# Substitutions at a nanobody interface with a bacterial OmpA-like domain

The surface covered by the nanobody comprised the end of one helix and the loop following it, a second loop, and a highly charged helix near the C-terminus. It belonged to the target, a bacterial OmpA-like domain-containing protein. All structures and binding effects described here were computed, and none was measured.

Target sequence: MNEKETELLDTGKITVRDIKFETAKWNILPESYKVLDEVGTILIQWPELRVEIGGHADARGSDAYNHDLSHKRANSVLEYLTGKFPGISTSQYTAVGYGESQPVAPNTTVEGMAKNRRVEFKVLNTEVLKKEQERRRTLKKGE

Starting nanobody: EVQLVESGGGVVQPGGSLRLSCVASRITFAYSTFAWYRQTPGNQRDWLATIGALHIQVYADSVKGRFTVSRDNAKNTVYLQMNSLRPEDTALYYCRDLTYDYWGQGTLVTVSS

Co-folded model of the target and the binder:
């Protein structure tokens, strides 16, 4: 089981900080395709999940600017995944821009800002994850 | 390792039906998510349907309403029920274990009058 799949099952989300976009734009740079393809191969395994693709920015720029840019970037990620992985249904996914409103680290340091610049794949129906964990526990006992 | 064996392919007239089977030979069948794909010569494999370990089904628009994916965990088998078949459904059909990334060898479906 790879690290991102474990993160998804244990925490209900996958956080990716190495998706690169053209400066001030929302087109995805090709060096990011490998990490997105890895996420896509995980997501096609889980038709049961409803997932939010959340775009997040650091605190540089206005709230409105960051909200709009992060929303467009989240949509670009969704469009890439649904185009590359047809088994990913747009009805299972929502693209949302949060701008700078949900920091995970201080915006006062270079390191903190880098941690805040991220895309999150967050499970919205977490009861499905709990149900699957219990089912797997029961199946291991019956093996 | 997982071995997947498709069966049930054959020749059928337009409007007809076939049921494909995919038998898996691994004890982890109940954990796996499975999908069906098809391929025509010279083209990439096209995704058709996915069935999750909790039995949720997802379909490509091209087959929605005509094809039904199902699974029987007691028999380690995934099925694809194909109804209202059309000549463009002619292809080599594959099952795939998405969880462990294994493919079957394929079963041929020919729809012709």
């Amino acid at each position: 089981m790879n690290e991102k799949e474990t993160e998804l099952l244990d925490t209900g989300k996958i956080t990716v900080r190495d998706i690169k976009f053209e400066t001030a734009k929302w087109n995805i740079l090709p060096e990011s395709y490998k990490v997105l393809d890895e996420v896509g191969t995980i997501l096609i395994q889980w038709p049961e999940l409803r997932v939010e693709i959340g775009g997040h920015a650091d605190a540089r720029g206005s709230d409105a600017y960051n909200h709009d840019l992060s929303h467009k970037r989240a949509n670009s990620v969704l469009e890439y995944l649904t185009g590359k992985f047809p088994g990913i249904s747009t009805s299972q996914y929502t693209a949302v821009g949060y701008g700078e409103s949900q920091p995970v680290a201080p915006n006062t340091t270079v390191e903190g800002m880098a941690k805040n610049r991220r895309v999150e794949f967050k499970v919205l129906n977490t009861e499905v994850l709990k149900k699957e964990q219990e089912r797997r526990r029961t199946l291991k006992k019956g093996e | 390792e997982v071995q997947l064996v498709e069966s049930g392919g054959g020749v059928v007239q337009p409007g007809g039906s076939l049921r494909l089977s995919c038998v898996a030979s691994r004890i982890t069948f109940a954990y796996s998510t499975f999908a069906w794909y098809r391929q025509t010569p010279g083209n990439q494999r096209d995704w058709l349907a996915t069935i999750g370990a909790l039995h949720i089904q997802v379909y490509a628009d091209s087959v929605k309403g005509r094809f039904t994916v199902s699974r029987d965990n007691a028999k380690n088998t995934v099925y694809l029920q194909m109804n209202s078949l059309r000549p463009e459904d002619t292809a080599l059909y594959y099952c795939r274990d998405l969880t462990y990334d294994y493919w079957g060898q394929g079963t041929l479906v020919t729809v012709s009058s």

Numbering runs sequentially along each chain and follows no antibody scheme. In the starting model, the binder's CDR1 reached target Arg135, Arg136 and Leu139 through Ala30 and Tyr31, and target Gln45 through Thr33. In CDR2, Ala53, Leu54 and Ile56 lay over target Pro47 and Glu48. Leu98 of CDR3 rested on target Ile44, and framework Trp47 covered target Pro86 and Gly87.

Each variant was built on the baseline, the best design up to that point, and its substitutions were kept only if predicted binding improved.

(1) Y31F + L54I altered Tyr31, which lay against target Arg136 and Leu139 and hydrogen-bonded to the former's backbone, and Leu54, which met target Glu48 through packing and a backbone hydrogen bond. With both in place, the nanobody was predicted to bind far worse. No reliable pose emerged. Loss of the tyrosine hydroxyl or branching near the CDR2 backbone could have been responsible.

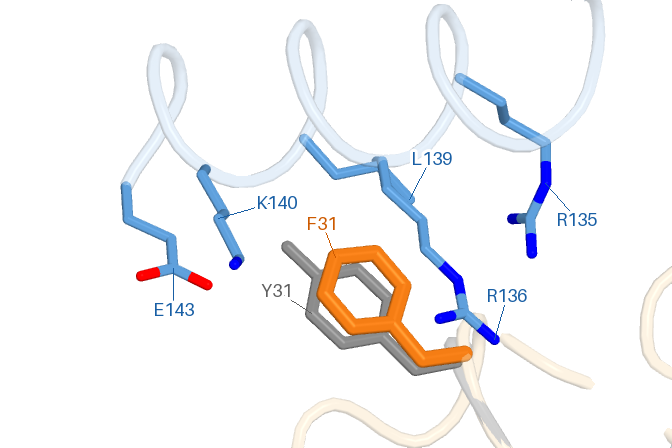
Y31F is shown near target Arg135, Arg136 and Leu139, with the old side chain gray, the new one orange and target residues blue. Dashes in these pictures mark polar contacts in a single prediction; a bond that most other predictions lack is treated as absent in the text.

(2) Y31D + L54R placed charges at the same sites, where tyrosine had touched target Arg136 and Leu139, and leucine target Glu48. This variant was expected to bind much less tightly than the baseline, and its placement was uncertain. Although each charge opposed that of a target neighbour, this may not have compensated for the lost aromatic packing.

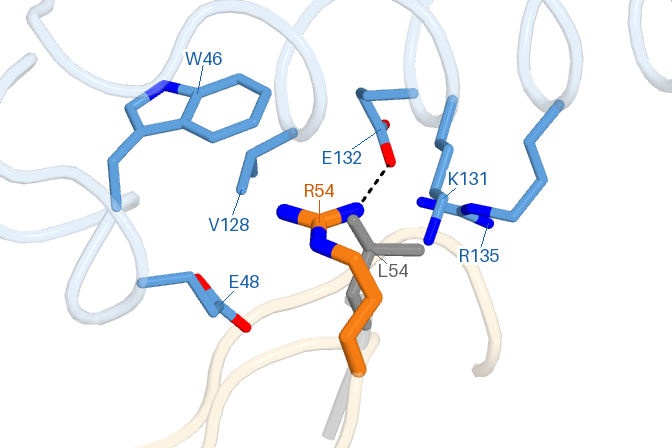
L54R is shown with target Glu48, Lys131 and Glu132.

(3) A30R + L98A enlarged Ala30, which touched target Leu139 and formed a backbone hydrogen bond with target Arg135, and shortened Leu98, the partner of target Ile44. The modelled complex was likely far looser than the baseline complex. No dependable contacts could be assigned, but trimming the leucine plausibly uncovered a hydrophobic patch.

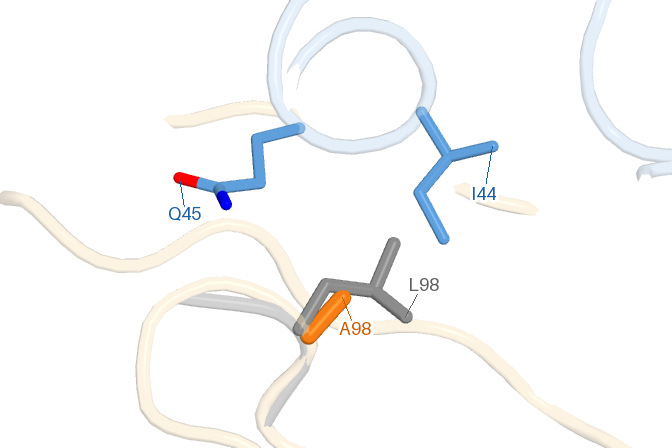
L98A is overlaid on the baseline pose beside target Ile44 and Gln45.

(4) V58T + L98K replaced Val58, which grazed target Pro47, Gly87 and Ser89, and Leu98, which rested on target Ile44. The predicted outcome against the baseline was a large loss, with no settled binding geometry. A charged lysine probably suited the nonpolar isoleucine poorly, although the threonine may also have contributed.

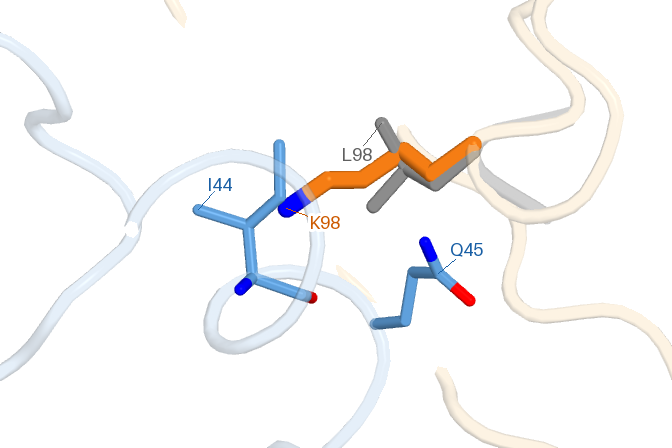
L98K is superimposed on the baseline pose near target Ile44 and Gln45.

(5) A53T + L54F changed two adjacent CDR2 residues that made backbone hydrogen bonds to target Glu48, against which the leucine also packed. With this pair, the nanobody was predicted to bind far worse, and it could not be placed reliably. The β-branched threonine may have strained the loop, but its effect was inseparable from that of phenylalanine.

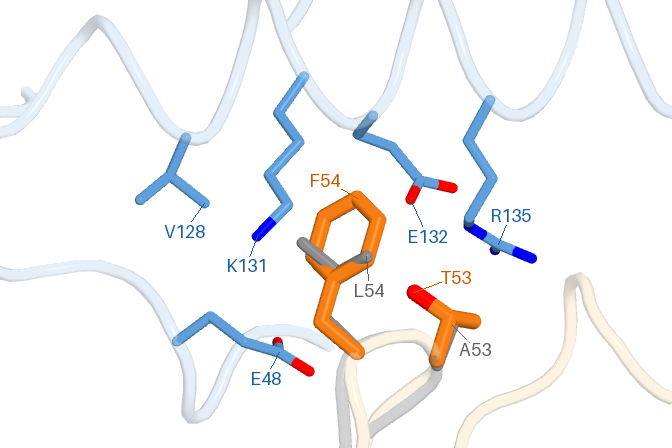
A53T + L54F is laid onto the baseline pose among target Glu48, Glu132 and Arg135.

(6) T33V + T99P removed two threonines: Thr33 packed against target Gln45 and hydrogen-bonded to its backbone, whereas Thr99 only brushed it. The variant was expected to bind much less tightly than the baseline and yielded no trustworthy pose. Valine has threonine's shape without its hydroxyl, and proline restricts the backbone, so either could have unsettled this region.

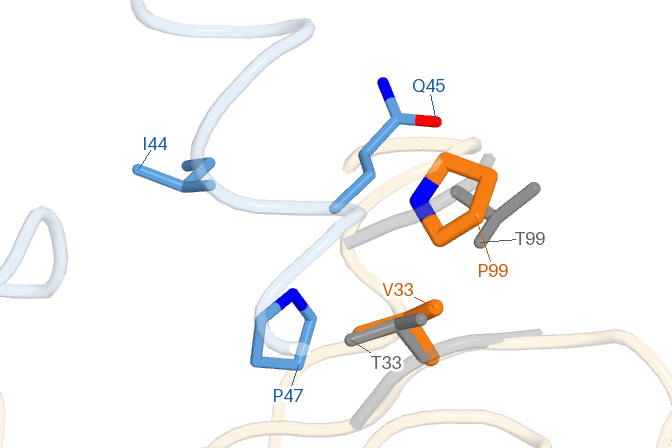
T33V + T99P is overlaid on the baseline pose with target Ile44, Gln45 and Pro47.

(7) A30E + G52R introduced charges at Ala30, beside target Arg135 and Leu139, and at Gly52, in marginal contact with target Pro47 and Glu48. The complex was predicted to be far looser than with the baseline. Its geometry remained unresolved, though arginine may have lacked room at a site that previously held no side chain.

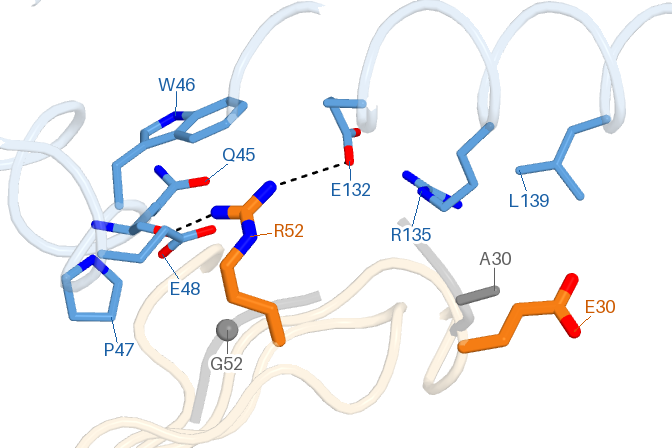
A30E + G52R is shown with target Pro47, Glu48, Arg135 and Leu139.

(8) T33Q + A53Q put glutamine in place of Thr33, which bonded to the backbone of target Gln45, and Ala53, whose backbone bonded to target Glu48. The computed outcome was a large loss, without a credible pose. Glutamine can donate hydrogen bonds, but it was perhaps too long to reproduce the one made by threonine.

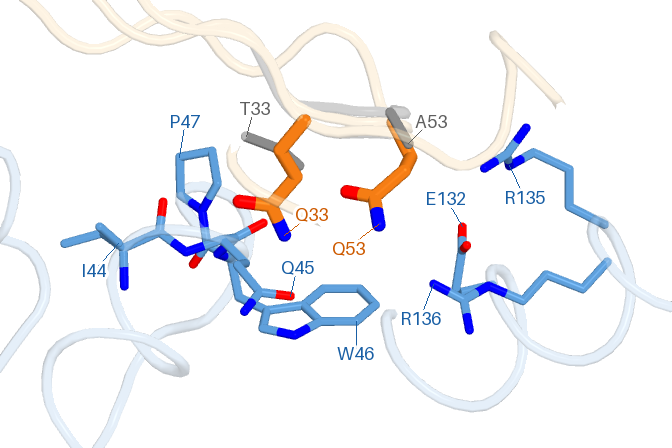
T33Q + A53Q is laid onto the baseline pose near target Gln45, Trp46 and Glu132.

(9) A30E + I56R altered Ala30, next to target Arg135 and Leu139, and Ile56, which lay across target Pro47 and Glu48. With these substitutions, predicted binding was far worse, and the starting design remained the baseline. No pose was secure. Any attraction between arginine and glutamate may have been outweighed by poorer packing on the proline.

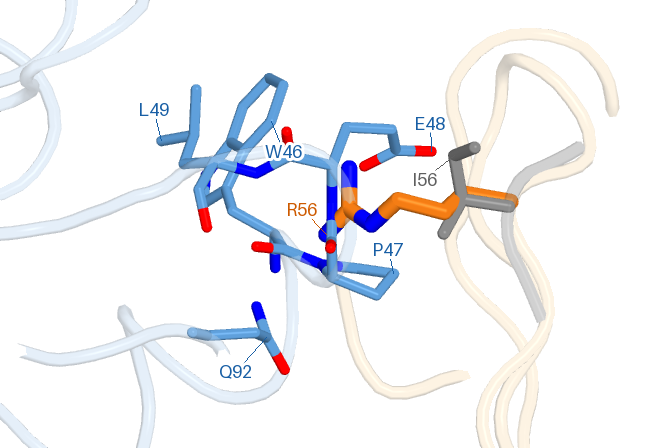
I56R is superimposed on the baseline pose beside target Pro47 and Glu48.

(10) H55T + L98I exchanged His55, which scarcely reached target Glu48, and Leu98, which contacted target Ile44. The variant was expected to bind less tightly than the baseline. Binder Thr55 stayed peripheral, while Ile98 packed against both Ile44 and Gln45 of the target. These contacts did not explain the decline.

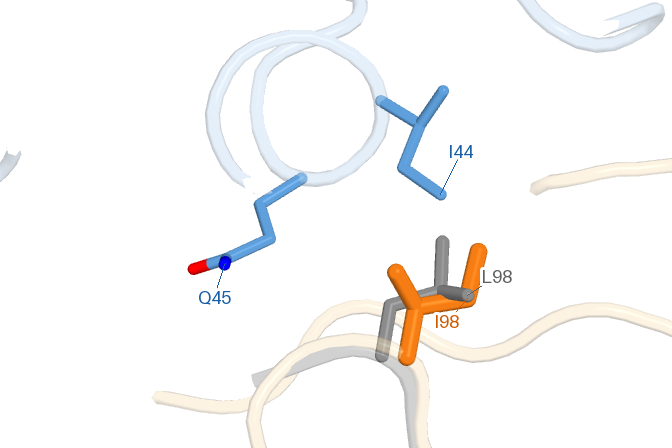
L98I is shown beside target Ile44 and Gln45.

(11) A53L + L54M lengthened Ala53 and Leu54, both linked through their backbones to target Glu48, which the leucine also lay against. The modelled complex was likely tighter, and this variant became the baseline. Both backbone bonds persisted, Leu53 reached target Glu132, and Met54 added packing against target Val128, Lys131 and Glu132. The pair probably helped by extending CDR2 onto the C-terminal helix while preserving its hold on the loop.

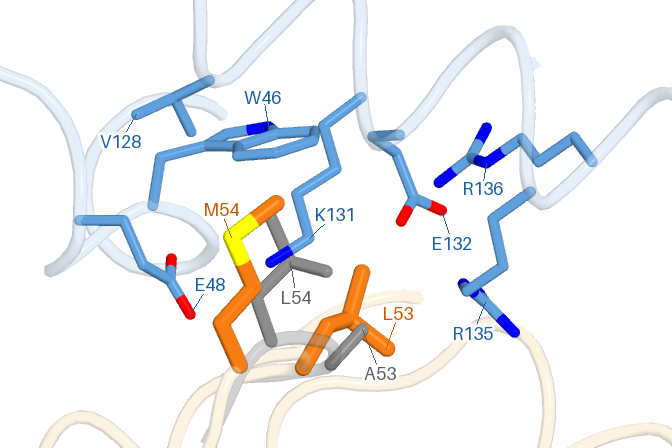
A53L + L54M is shown with target Glu48, Val128, Lys131 and Glu132.

(12) L53T + T99R replaced the new Leu53, which contacted target Glu48 and Glu132, and Thr99, which skimmed target Glu5 and Gln45. Against the new baseline, the predicted outcome was a large loss. Binder Thr53 hydrogen-bonded to target Glu132 and touched target Arg135, but lost the backbone bond to target Glu48. Binder Arg99 formed a salt bridge with target Glu5 while approaching target Arg136. The missing bond and like-charge repulsion may have outweighed the additions.

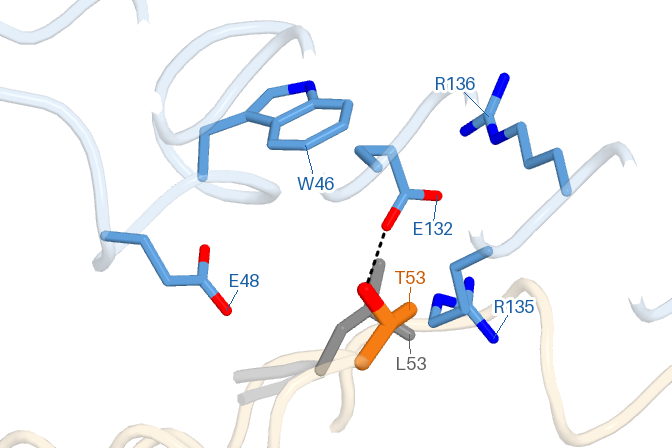
L53T is shown among target Glu48, Glu132 and Arg135.

(13) T33V + V58L changed Thr33, hydrogen-bonded to the backbone of target Gln45, and Val58, at the edge of target Pro47 and Gly87. The nanobody bearing both was predicted to bind far worse and had no well-defined pose. Valine had now fared badly at position 33 with different partners, suggesting, without proving, that the hydroxyl mattered.

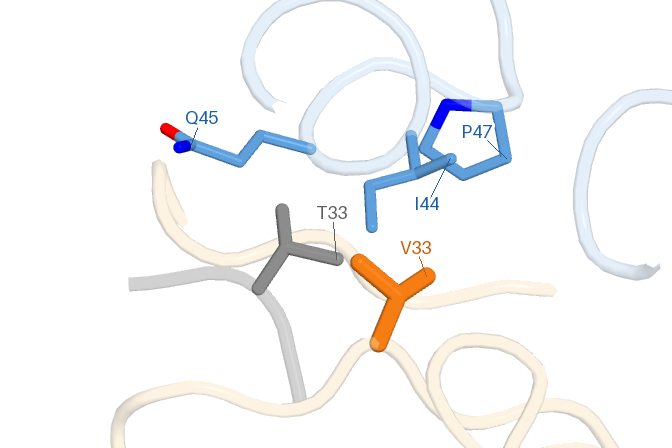
T33V is shown near target Ile44, Gln45 and Pro47.

(14) L53T + I56R substituted polar residues for Leu53, which met target Glu48 and Glu132, and Ile56, which covered target Pro47 and Glu48. The variant was expected to bind much less tightly than the baseline, and its contacts could not be established. Both substitutions had accompanied earlier losses, so either loop strain or disturbed packing was plausible.

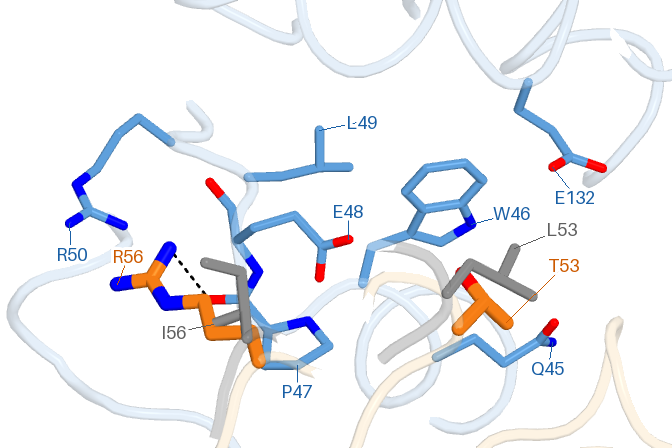
L53T + I56R is shown with target Pro47, Glu48 and Glu132.

(15) T33L + T99I placed hydrophobic side chains at Thr33, bonded to target Gln45, and Thr99, lightly touching target Glu5 and Gln45. The complex was predicted to be far looser than with the baseline, and no reliable arrangement was found. Neither new side chain could form hydrogen bonds, a likely handicap beside the target glutamine.

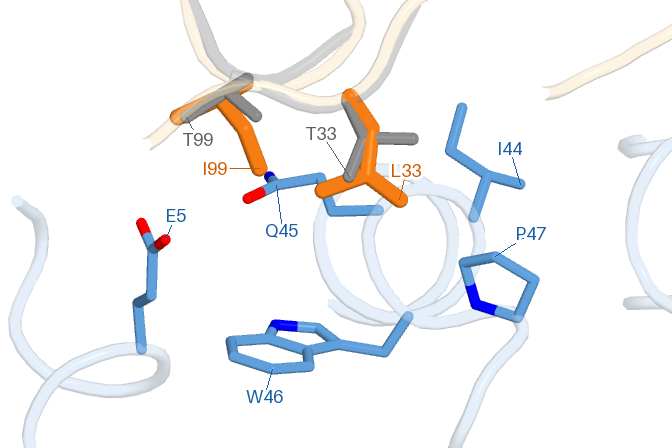
T33L + T99I is overlaid on the baseline pose near target Glu5, Ile44 and Gln45.

(16) L53R + M54Y replaced Leu53, which packed against target Glu132, and Met54, which spanned target Glu48, Val128, Lys131 and Glu132. The predicted outcome was a gain, and the variant became the baseline. Both backbone bonds to target Glu48 survived. Binder Arg53 hydrogen-bonded to the side chain and backbone of target Gln45 and lay against target Trp46 and Arg135. Binder Tyr54 bonded to the side chain and backbone of target Glu132 and packed against target Glu48, Lys131 and Arg135. Elsewhere, binder Ala30 regained contact with target Leu139, and binder Thr99 bonded to target Gln45. Together, these interactions apparently outweighed the new arginine's proximity to the positive charges of target Arg135 and Arg136.

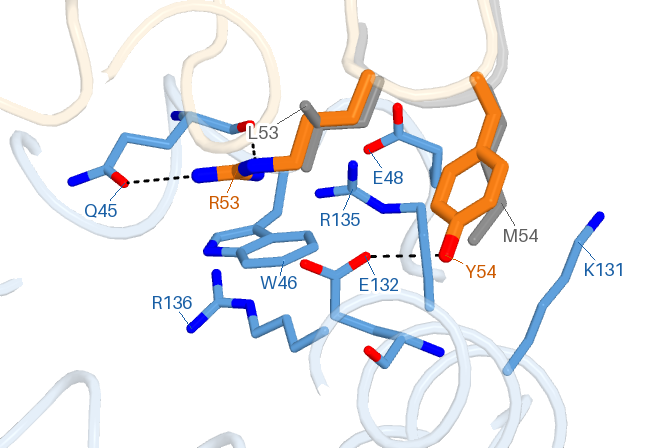
L53R + M54Y is shown with target Gln45, Trp46, Glu48, Glu132 and Arg135.

(17) T50L + R53H altered Thr50, which grazed target Ile44 and Pro47, and Arg53, which engaged target Gln45, Trp46, Glu48 and Arg135. With both in place, the nanobody was predicted to bind worse. Binder Leu50 packed against target Ile44, Pro47 and Gly87. Binder His53 kept the contacts with target Trp46 and Glu48 and hydrogen-bonded to target Arg135, but no longer bonded to target Gln45. That loss may have cost more than the added packing supplied.

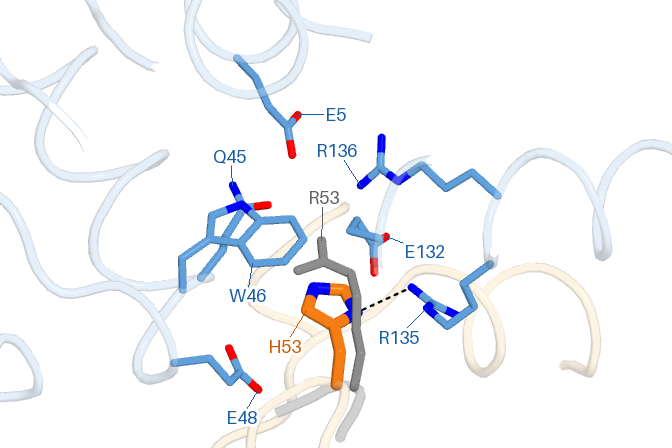
R53H is shown among target Gln45, Trp46, Glu48 and Arg135.

(18) R53Y + I56M exchanged Arg53, with its bonds to target Gln45 and Glu48, and Ile56, seated on target Pro47 and Glu48. The variant was expected to bind much less tightly than the baseline and could not be positioned with confidence. A rigid ring probably could not reproduce arginine's hydrogen bonds, and methionine may have fitted the proline less well.

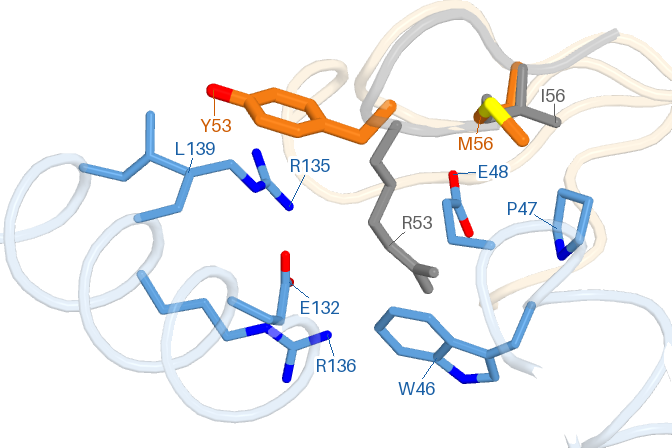
R53Y + I56M is laid onto the baseline pose near target Trp46, Pro47 and Glu48.

The best design overall was variant 16, which differed from the start by A53R + L54Y. It was predicted to bind far better than the starting nanobody, and its interface was modelled with confidence.

Final nanobody: EVQLVESGGGVVQPGGSLRLSCVASRITFAYSTFAWYRQTPGNQRDWLATIGRYHIQVYADSVKGRFTVSRDNAKNTVYLQMNSLRPEDTALYYCRDLTYDYWGQGTLVTVSS

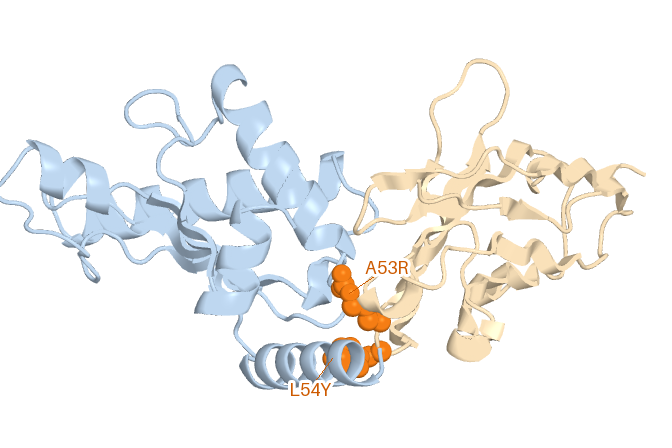
The final complex is shown with the target pale blue, the binder pale orange and the side chains that differ from the start as orange spheres.

The predictions favoured a binder that held the target segment from Ile44 to Glu48 while also reaching the C-terminal helix. At binder positions 53 and 54, they preferred large side chains that added contacts and preserved the backbone bonds to target Glu48. The best pair combined packing with hydrogen bonding, directing arginine toward target Gln45 and tyrosine toward target Glu132. Around them, the favoured binder retained a small Ala30 and aromatic Tyr31 against the helix, the hydroxyl-bearing Thr33 and Thr99 beside target Gln45, and hydrophobic Trp47, Ile56 and Leu98 over target Pro86, Pro47 and Ile44, respectively.

The predictions disfavoured replacing binder Thr33, putting threonine at position 53 or exchanging its arginine for a ring, and introducing charges at binder positions 30, 31, 52, 56, 98 or 99, even near an opposite charge on the target. Because every variant carried two substitutions, these preferences for individual positions remained inferences.